The target is a DUF1905 domain-containing protein: MTRDRDFKDLVRTRMAKTGESYAAARAQLTKPSRGETFESGTAEDGSAVYRMYTKLQTPEKGWSGLAIPSDLLGTRARLWLRGTLQGHPFWVAAQPMGDGNHWVTVNRQMRAEMGLAGDEEVEAVFAAAGGPPPLTVPEELEHALESRPDARALFERMSHNHRKEYINWVREAKRPETRSRRAADAMDRIMASGGRTGI

The starting nanobody, numbered sequentially along its chain as the target is: QVQLVESGGGLVQAGGSLRLSCAASGFISNNDNTYWYRQAPGKEREWVAAISTSGGTTRYADSVKGRFTISRDNAKNTVYLQMNSLKPEDTAVYYCNVFLYRNGRTIYDYWGQGTQVTVSA

Modelled complex:
């Protein structure tokens, strides 16, 4: 077995994970290592901003994602971060893990959607956020809620996660007709549970 | 209707043991990362322990290493925190947290209601 054959297999594996051309995948795998950097700074509004270049970790077992030095973040508490990972928007919780790091999960599905292979160097640029991403109610669900004031009252009192479940269930349908049907069904589910559960 | 339910808290003397449970249901599965946090009165919520999605990799805060053990029972969709050699500084409300990723880049952050642990001197 030659190194050239083994390297071609790595390129093709990356192509399968990312959808890149052979040439693009090869260019990524031959890129010189930049070395890891972890920096903190201050935005114009006074908020902390972080930049890092680090290896995306994708072990078969354990945590897949990025290790952020806890000292960089200045806390041992969990905190929300928003920004970009390799230019792709992300808004995630950084979880302390007892090894001197906070971890941001970047699991297989996230990597596929971002076009990231495992074990590559990535750039992350992010700031602390006060909480999870704000929810935006899709049009079809808003229309259903407008027609059902009883369900709307319950929906507005539901937890952030339960509202998110309904929102995403409606939004993920590709066809408008399916979105409208799910929105109508959501009203019945909300009333049946008294707003105490998600989908 | 509850997605995460902690149980097993109580009052115990220093040096004693308790076992906490976090039972998950509904949208949450036994393959999701599970975390234990705790919050003492007037303090920020702090991380205690974690068990990974891929099964059985565990991490602990320095303050509990060697005393606490996190584990899971996949058949019951339940995560446990065995707390041994308890100290008064372990007194807190203990929360389980499941942080999961679904359907695109949607992240769900589920918390239980908490269970009180009180360790008397």
């Amino acid at each position: 077995m030659t190194r050239d054959r083994d390297f071609k297999d790595l390129v093709r594996t990356r192509m399968a994970k990312t959808g890149e051309s052979y040439a693009a995948a090869r260019a990524q795998l031959t890129k010189p290592s930049r070395g890891e950097t972890f920096e903190s700074g201050t935005a114009e509004d006074g908020s902390a901003v972080y930049r890092m270049y680090t290896k995306l970790q994708t072990p078969e077992k354990g945590w897949s994602g990025l290790a952020i030095p806890s000292d960089l973040l200045g806390t041992r508490a969990r905190l929300w971060l928003r920004g970009t990972l390799q230019g792709h928007p992300f808004w995630v919780a950084a979880q302390p893990m007892g090894d001197g790091n906070h971890w941001v999960t970047v699991n297989r599905q996230m990597r596929a959607e971002m076009g990231l292979a495992g074990d590559e160097e990535v750039e992350a640029v992010f700031a602390a956020a006060g909480g999870p991403p704000p929810l935006t109610v899709p049009e079809e669900l808003e229309h259903a809620l407008e027609s059902r004031p009883d369900a709307r009252a319950l929906f507005e009192r539901m937890s952030h996660n339960h509202r998110k479940e309904y929102i995403n269930w409606v939004r993920e349908a590709k066809r408008p007709e399916t979105r409208s049907r799910r929105a109508a069904d959501a009203m019945d589910r909300i009333m049946a549970s008294g707003g105490r559960t998600g989908i | 209707q509850v997605q995460l339910v902690e149980s097993g808290g109580g009052l115990v003397q220093a040096g004693g043991s308790l076992r906490l449970s976090c039972a998950a249901s509904g949208f949450i599965s036994n393959n999701d990362n599970t975390y234990w946090y705790r919050q003492a009165p007037g303090k920020e919520r702090e991380w205690v322990a974690a068990i990974s999605t891929s099964g059985g990799t565990t991490r602990y805060a320095d303050s509990v290493k060697g005393r606490f053990t996190i584990s899971r029972d996949n058949a019951k969709n339940t995560v446990y925190l065995q707390m041994n050699s308890l100290k008064p500084e372990d007194t807190a409300v203990y929360y389980c947290n499941v942080f999961l990723y679904r359907n695109g880049r949607t992240i769900y952050d589920y918390w239980g209601q908490g269970t009180q642990v009180t360790v008397s001197a």

All structures and outcomes here are computed rather than measured, with changes in binding reflecting how a structure prediction model rates each variant's interface.

Trial 1: What happens if the nanobody changes from A to V at position 50, T to S at 57, R to N at 102 and Y to G at 108?

Prediction: Binding is much weaker, and no reliable complex emerges. Originally, A50 and T57 lie against target W63, R102 only grazes the target, and Y108 rests on target K164 and E165 while hydrogen bonding to N168. Losing that ring may matter, but the mutations cannot be judged separately.

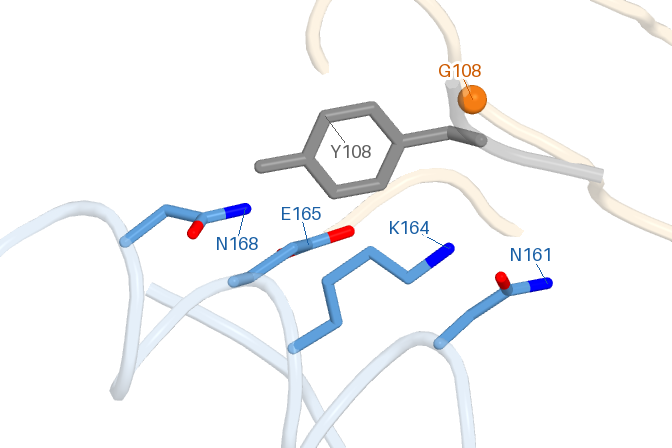
Y to G at position 108, overlaid on the earlier pose near target K164, E165 and N168, with the old side chain gray, the new residue orange and the target blue. Here and below, any dashes link polar atoms that lie close in one sampled model; the description keeps to bonds found in a majority of the models.

Trial 2: How does Y to H at position 35 fare?

Prediction: The calculation strongly disfavors it and cannot place the nanobody with confidence. This CDR1 tyrosine sits against target Q95 and M97, which the smaller, more polar histidine may cover less well in these surroundings.

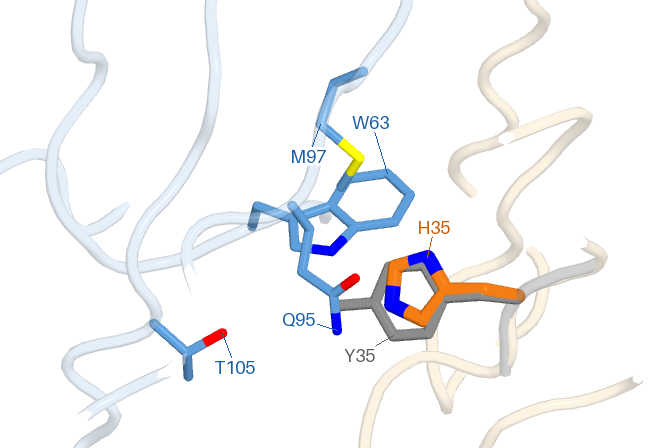
Y to H at position 35, overlaid on the earlier pose near target Q95 and M97.

Trial 3: What about Y to L at position 35, with S to N at 54?

Prediction: The pair is expected to reduce affinity sharply, leaving the pose uncertain. Leucine replaces the flat ring against target Q95 and M97, and asparagine replaces a CDR2 serine that hydrogen bonds to the backbone of target G62. Either could be responsible.

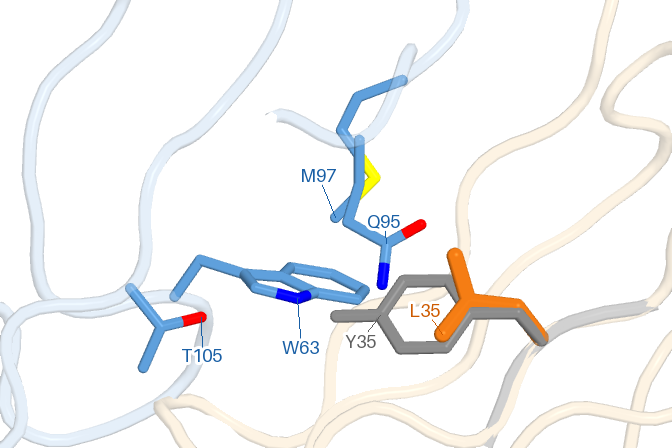
Y to L at position 35, overlaid on the earlier pose near target Q95 and M97.

Trial 4: What follows from Y to G at position 101 and R to K at 102?

Prediction: These CDR3 mutations are highly deleterious, with no dependable pose. Y101 lies against target Q109 and M110 and hydrogen bonds to E113, whereas R102 only brushes Q109. Glycine removes the ring and may also loosen the loop, though its effect is not isolated.

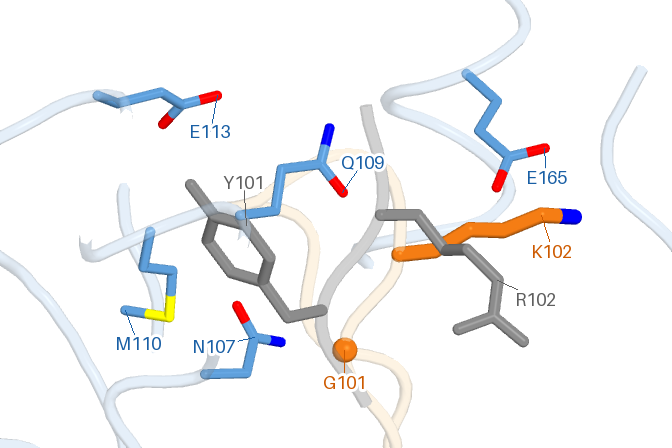
Y to G at position 101 and R to K at 102, near target Q109, M110 and E113.

Trial 5: What is the effect of F to R at position 99 and N to E at 103?

Prediction: Affinity is expected to fall steeply, and the complex is poorly defined. F99 nestles against target W80 and A93, while N103 hardly meets the target. A positive charge may suit that nonpolar patch badly, especially with target R78 nearby.

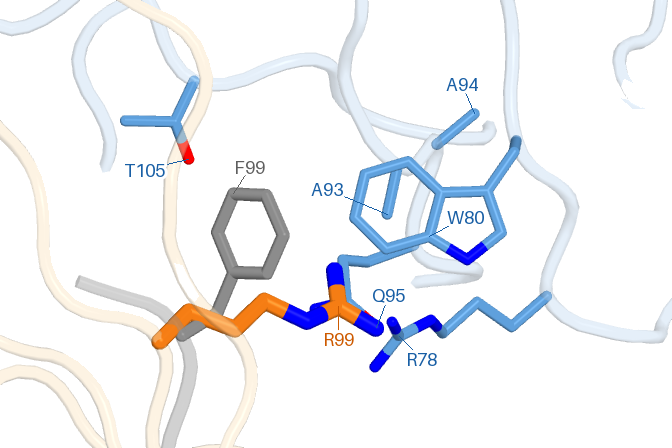
F to R at position 99, overlaid on the earlier pose near target R78, W80 and A93.

Trial 6: How does the design respond to A to V at position 50 and Y to N at 101?

Prediction: Binding is far weaker, without a trustworthy pose. Valine adds bulk where A50 meets target W63 and M97, and asparagine removes the ring beside target Q109 and M110. Neither is tested alone, and the starting nanobody remains the best design so far.

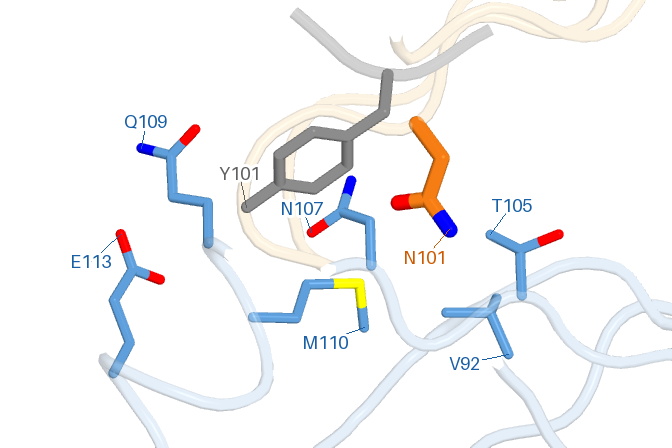
Y to N at position 101, near target Q109, M110 and E113.

Trial 7: What comes of R to G at position 59 and R to Y at 105?

Prediction: The pair is expected to enhance affinity and is carried forward. R59 lies against target W63 and M97, which glycine scarcely reaches. R105 forms a salt bridge with target E113 and a hydrogen bond to the backbone of P89; tyrosine instead settles against M114. The salt bridge thus seems dispensable, although the gain cannot be assigned to either mutation.

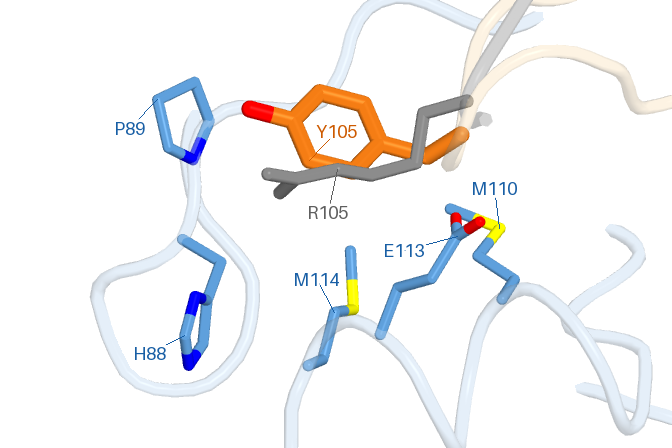
R to Y at position 105, near target P89, E113 and M114.

Trial 8: What if R to V at position 102 accompanies D to Y at 109?

Prediction: This variant is strongly disfavored against the best design so far, and its placement is unreliable. R102 has no stable contact to lose. D109, however, forms a salt bridge with target R78, touches W80 and hydrogen bonds through its backbone to N161. Replacing its charge with a bulky ring is the likelier cause.

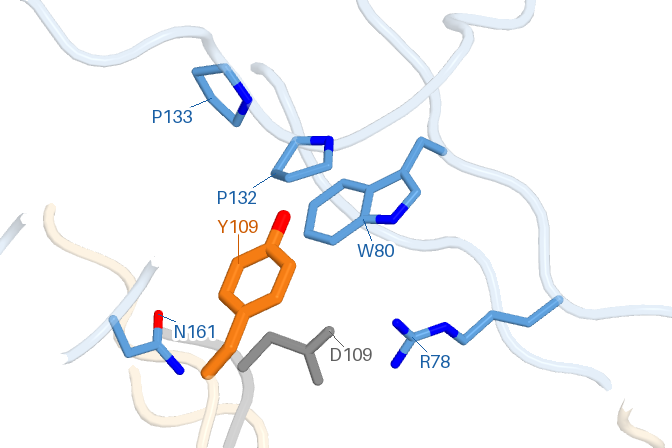
D to Y at position 109, overlaid on the earlier pose near target R78, W80 and N161.

Trial 9: What does I to W at position 51 do?

Prediction: It is very deleterious, and no convincing complex forms in the model. I51 only skims target W63, so contacts explain little. This CDR2 position usually points into the nanobody's core, where tryptophan might distort the fold.

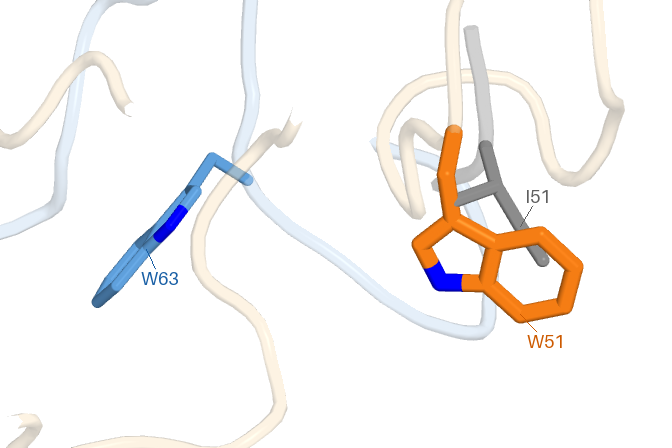
I to W at position 51, near target W63.

Trial 10: How does Y to P at position 101 fare?

Prediction: Binding is stronger, and the proline is kept. Y101 by now rests on target N107 and M110, whereas proline just brushes N107. The pose shifts: nanobody N31 gains contact with target W63 and A50 with M97, while T57 leaves G62 and W63, and G104 loses its backbone hydrogen bond to E113. Proline may hold CDR3 in a useful shape, which the earlier glycine and asparagine would not enforce.

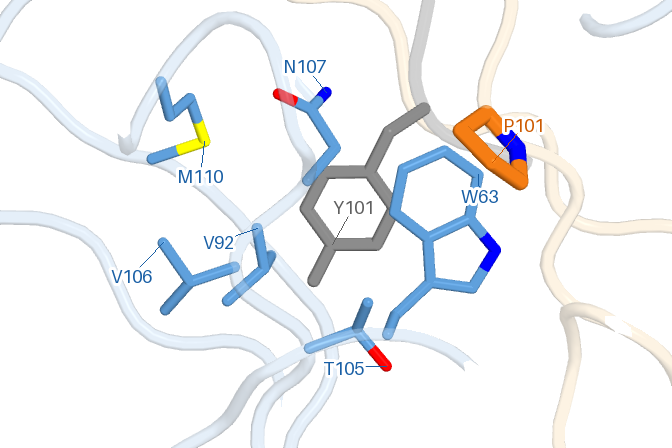
Y to P at position 101, near target N107 and M110.

Trial 11: What results from Y to Q at position 35 and G to M at 59?

Prediction: Affinity is expected to drop markedly, with the pose unresolved. Glutamine removes the ring against target Q95 and M97, and methionine adds bulk where G59 lightly meets target M97 and G98. Lost packing or crowding could each contribute.

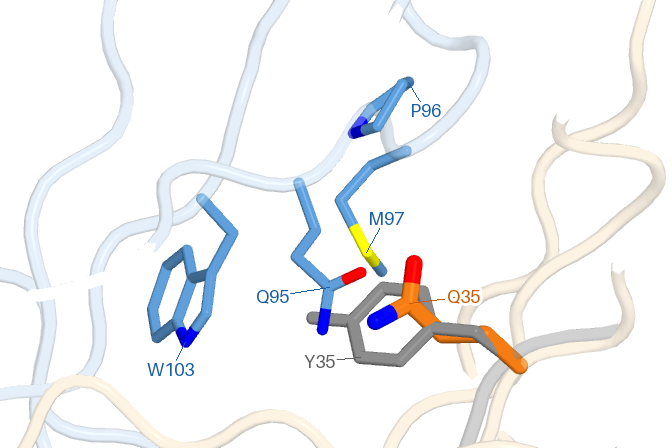
Y to Q at position 35, overlaid on the earlier pose near target Q95 and M97.

Trial 12: What about N to F at position 33, with Y to H at 35?

Prediction: The calculation favors this pair, which joins the best design so far. N33 only grazes target M97 and W103, but phenylalanine packs against both and against W63. H35 gives up tyrosine's contact with M97 and hydrogen bonds to target Q95, while nanobody N97 loses its bond to Q95. Nanobody S52, S54 and T57 gain hydrogen bonds to target E60.

Histidine alone was strongly disfavored in trial 2. F33 may compensate by covering M97, though other mutations have also accumulated since then.

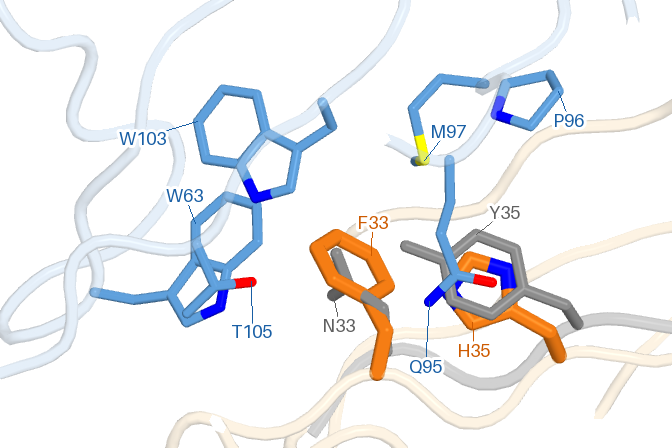
N to F at position 33 and Y to H at 35, near target W63, Q95, M97 and W103.

Trial 13: What happens with D to N at position 32, L to D at 100, T to G at 106 and I to G at 107?

Prediction: The set is beneficial and is carried forward. T106 only brushes target N168, whereas G106 makes a backbone-to-backbone hydrogen bond with target W91. G107 gives up isoleucine's packing on target W80 and P133 but keeps the backbone bond to K164. N32 lightly touches target W63, and position 100 has no lasting contact before or after.

Nanobody N97 gains hydrogen bonds to target R78 and Q95, while P101 loses its backbone bond to N107. The glycines may let CDR3 approach the W91 strand, but no single mutation can be credited.

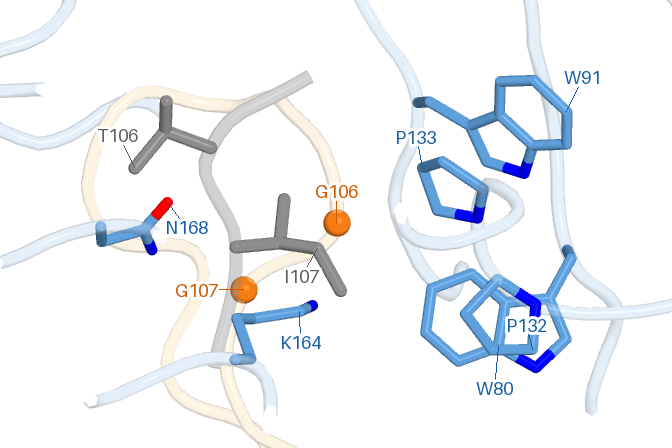
T to G at position 106 and I to G at 107, near target W80, W91, P133 and K164.

Trial 14: What is the effect of D to A at position 109 and Y to T at 110?

Prediction: Binding is much weaker, and the model finds no secure pose. Y110 makes only a glancing contact with target N161, while alanine cannot keep D109's salt bridge to target R78. Together with trial 8, this suggests the charge matters, although both trials include another mutation.

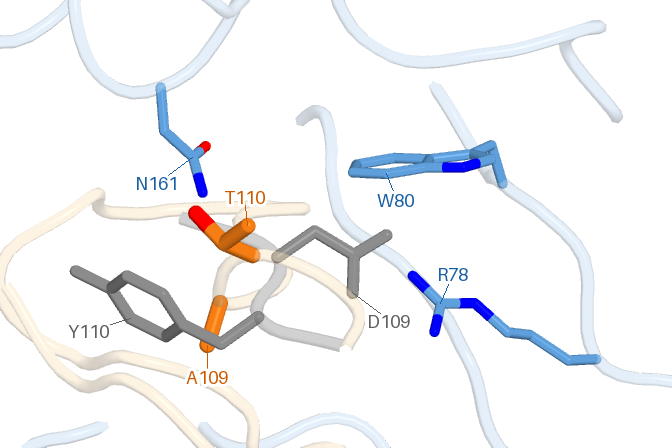
D to A at position 109 and Y to T at 110, overlaid on the earlier pose near target R78, W80 and N161.

Trial 15: What follows from N to S at position 103 and Y to W at 108?

Prediction: The pair is about neutral and is not kept. Position 103 stays at the fringe of target Q109, M110 and E113. Tryptophan covers target N161, K164 and E165 as tyrosine does, but lacks its hydrogen bond to N168. An aromatic face may count for more here than that bond.

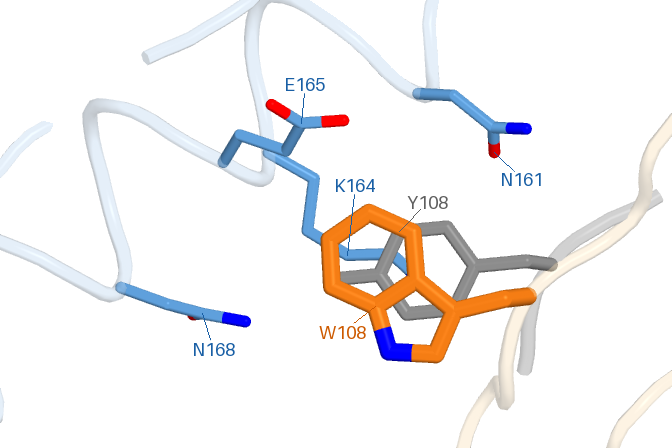
Y to W at position 108, near target N161, K164, E165 and N168.

Trial 16: How does the design respond to N to I at position 31, H to Y at 35, F to L at 99 and G to T at 106?

Prediction: The combination is expected to reduce affinity greatly. I31 loses asparagine's packing and backbone hydrogen bond with target W63, while Y35 still touches Q95. L99 loses phenylalanine's snug contact with target W80, V92 and A93. T106 touches target W91 and P133 and hydrogen bonds to K164, but forfeits glycine's backbone pairing with W91.

The pose shifts, bringing nanobody N30 and N32 to target W63, but parting F33 from it and S52 and S54 from target E60. The cause could lie in several places.

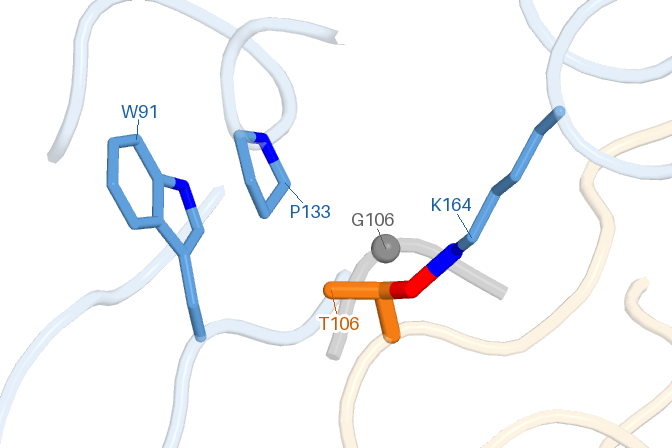
G to T at position 106, near target W91, P133 and K164.

Trial 17: What does F to V at position 99 do?

Prediction: Affinity is essentially unchanged, and phenylalanine stays. Valine trades close packing on target W80, V92 and A93 for light contact with R78, A93 and Q95, while nanobody T57 gains a backbone hydrogen bond to target E60. The ring appears optional, so leucine here may not explain the loss in trial 16.

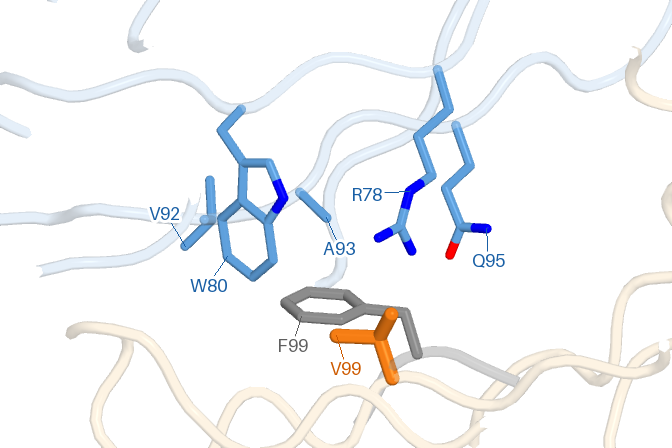
F to V at position 99, near target R78, W80, V92, A93 and Q95.

The best design overall comes from trial 13 and carries the mutations of trials 7, 10, 12 and 13. Its modelled interface is confident, and its predicted binding is far stronger than at the start.

Its sequence is: QVQLVESGGGLVQAGGSLRLSCAASGFISNNNFTHWYRQAPGKEREWVAAISTSGGTTGYADSVKGRFTISRDNAKNTVYLQMNSLKPEDTAVYYCNVFDPRNGYGGYDYWGQGTQVTVSA

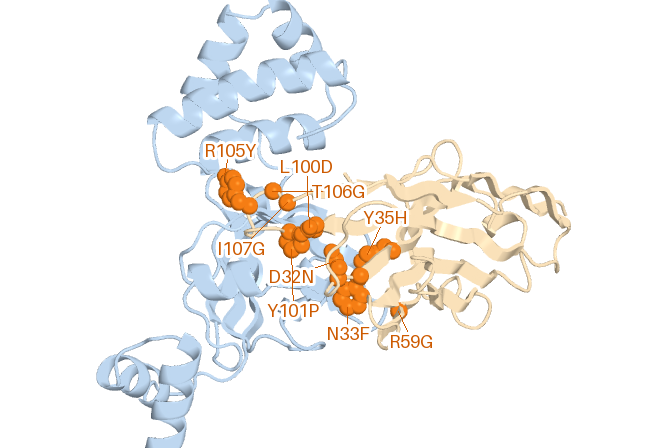
The whole final complex, with the target pale blue, the nanobody pale orange and side chains that differ from the start as orange spheres.

What does this target want from a binder?

The predictions favor an aromatic side chain at nanobody position 33, against target W63, M97 and W103, paired with histidine at 35 beside Q95. Framework Y37, W47 and W111 cover target R78 and the stretch from Q95 to G98, while small polar residues at 52 and 54 hydrogen bond to target E60.

In CDR3, they favor aspartate at 109 opposite target R78, tyrosine or tryptophan at 108 along the helix bearing K164, and phenylalanine or valine at 99 near A93. Loop shape also seems important: the best design has proline at 101, tyrosine at 105 against target P89, W91 and P133, and glycines at 106 and 107 that bond through their backbones to W91 and K164.

The calculation argues against tryptophan at 51 and against replacing Y35 without the ring at 33. On evidence from combined mutations, it also disfavors losing the charge at 109, removing the ring at 108, placing arginine at 99 and enlarging A50.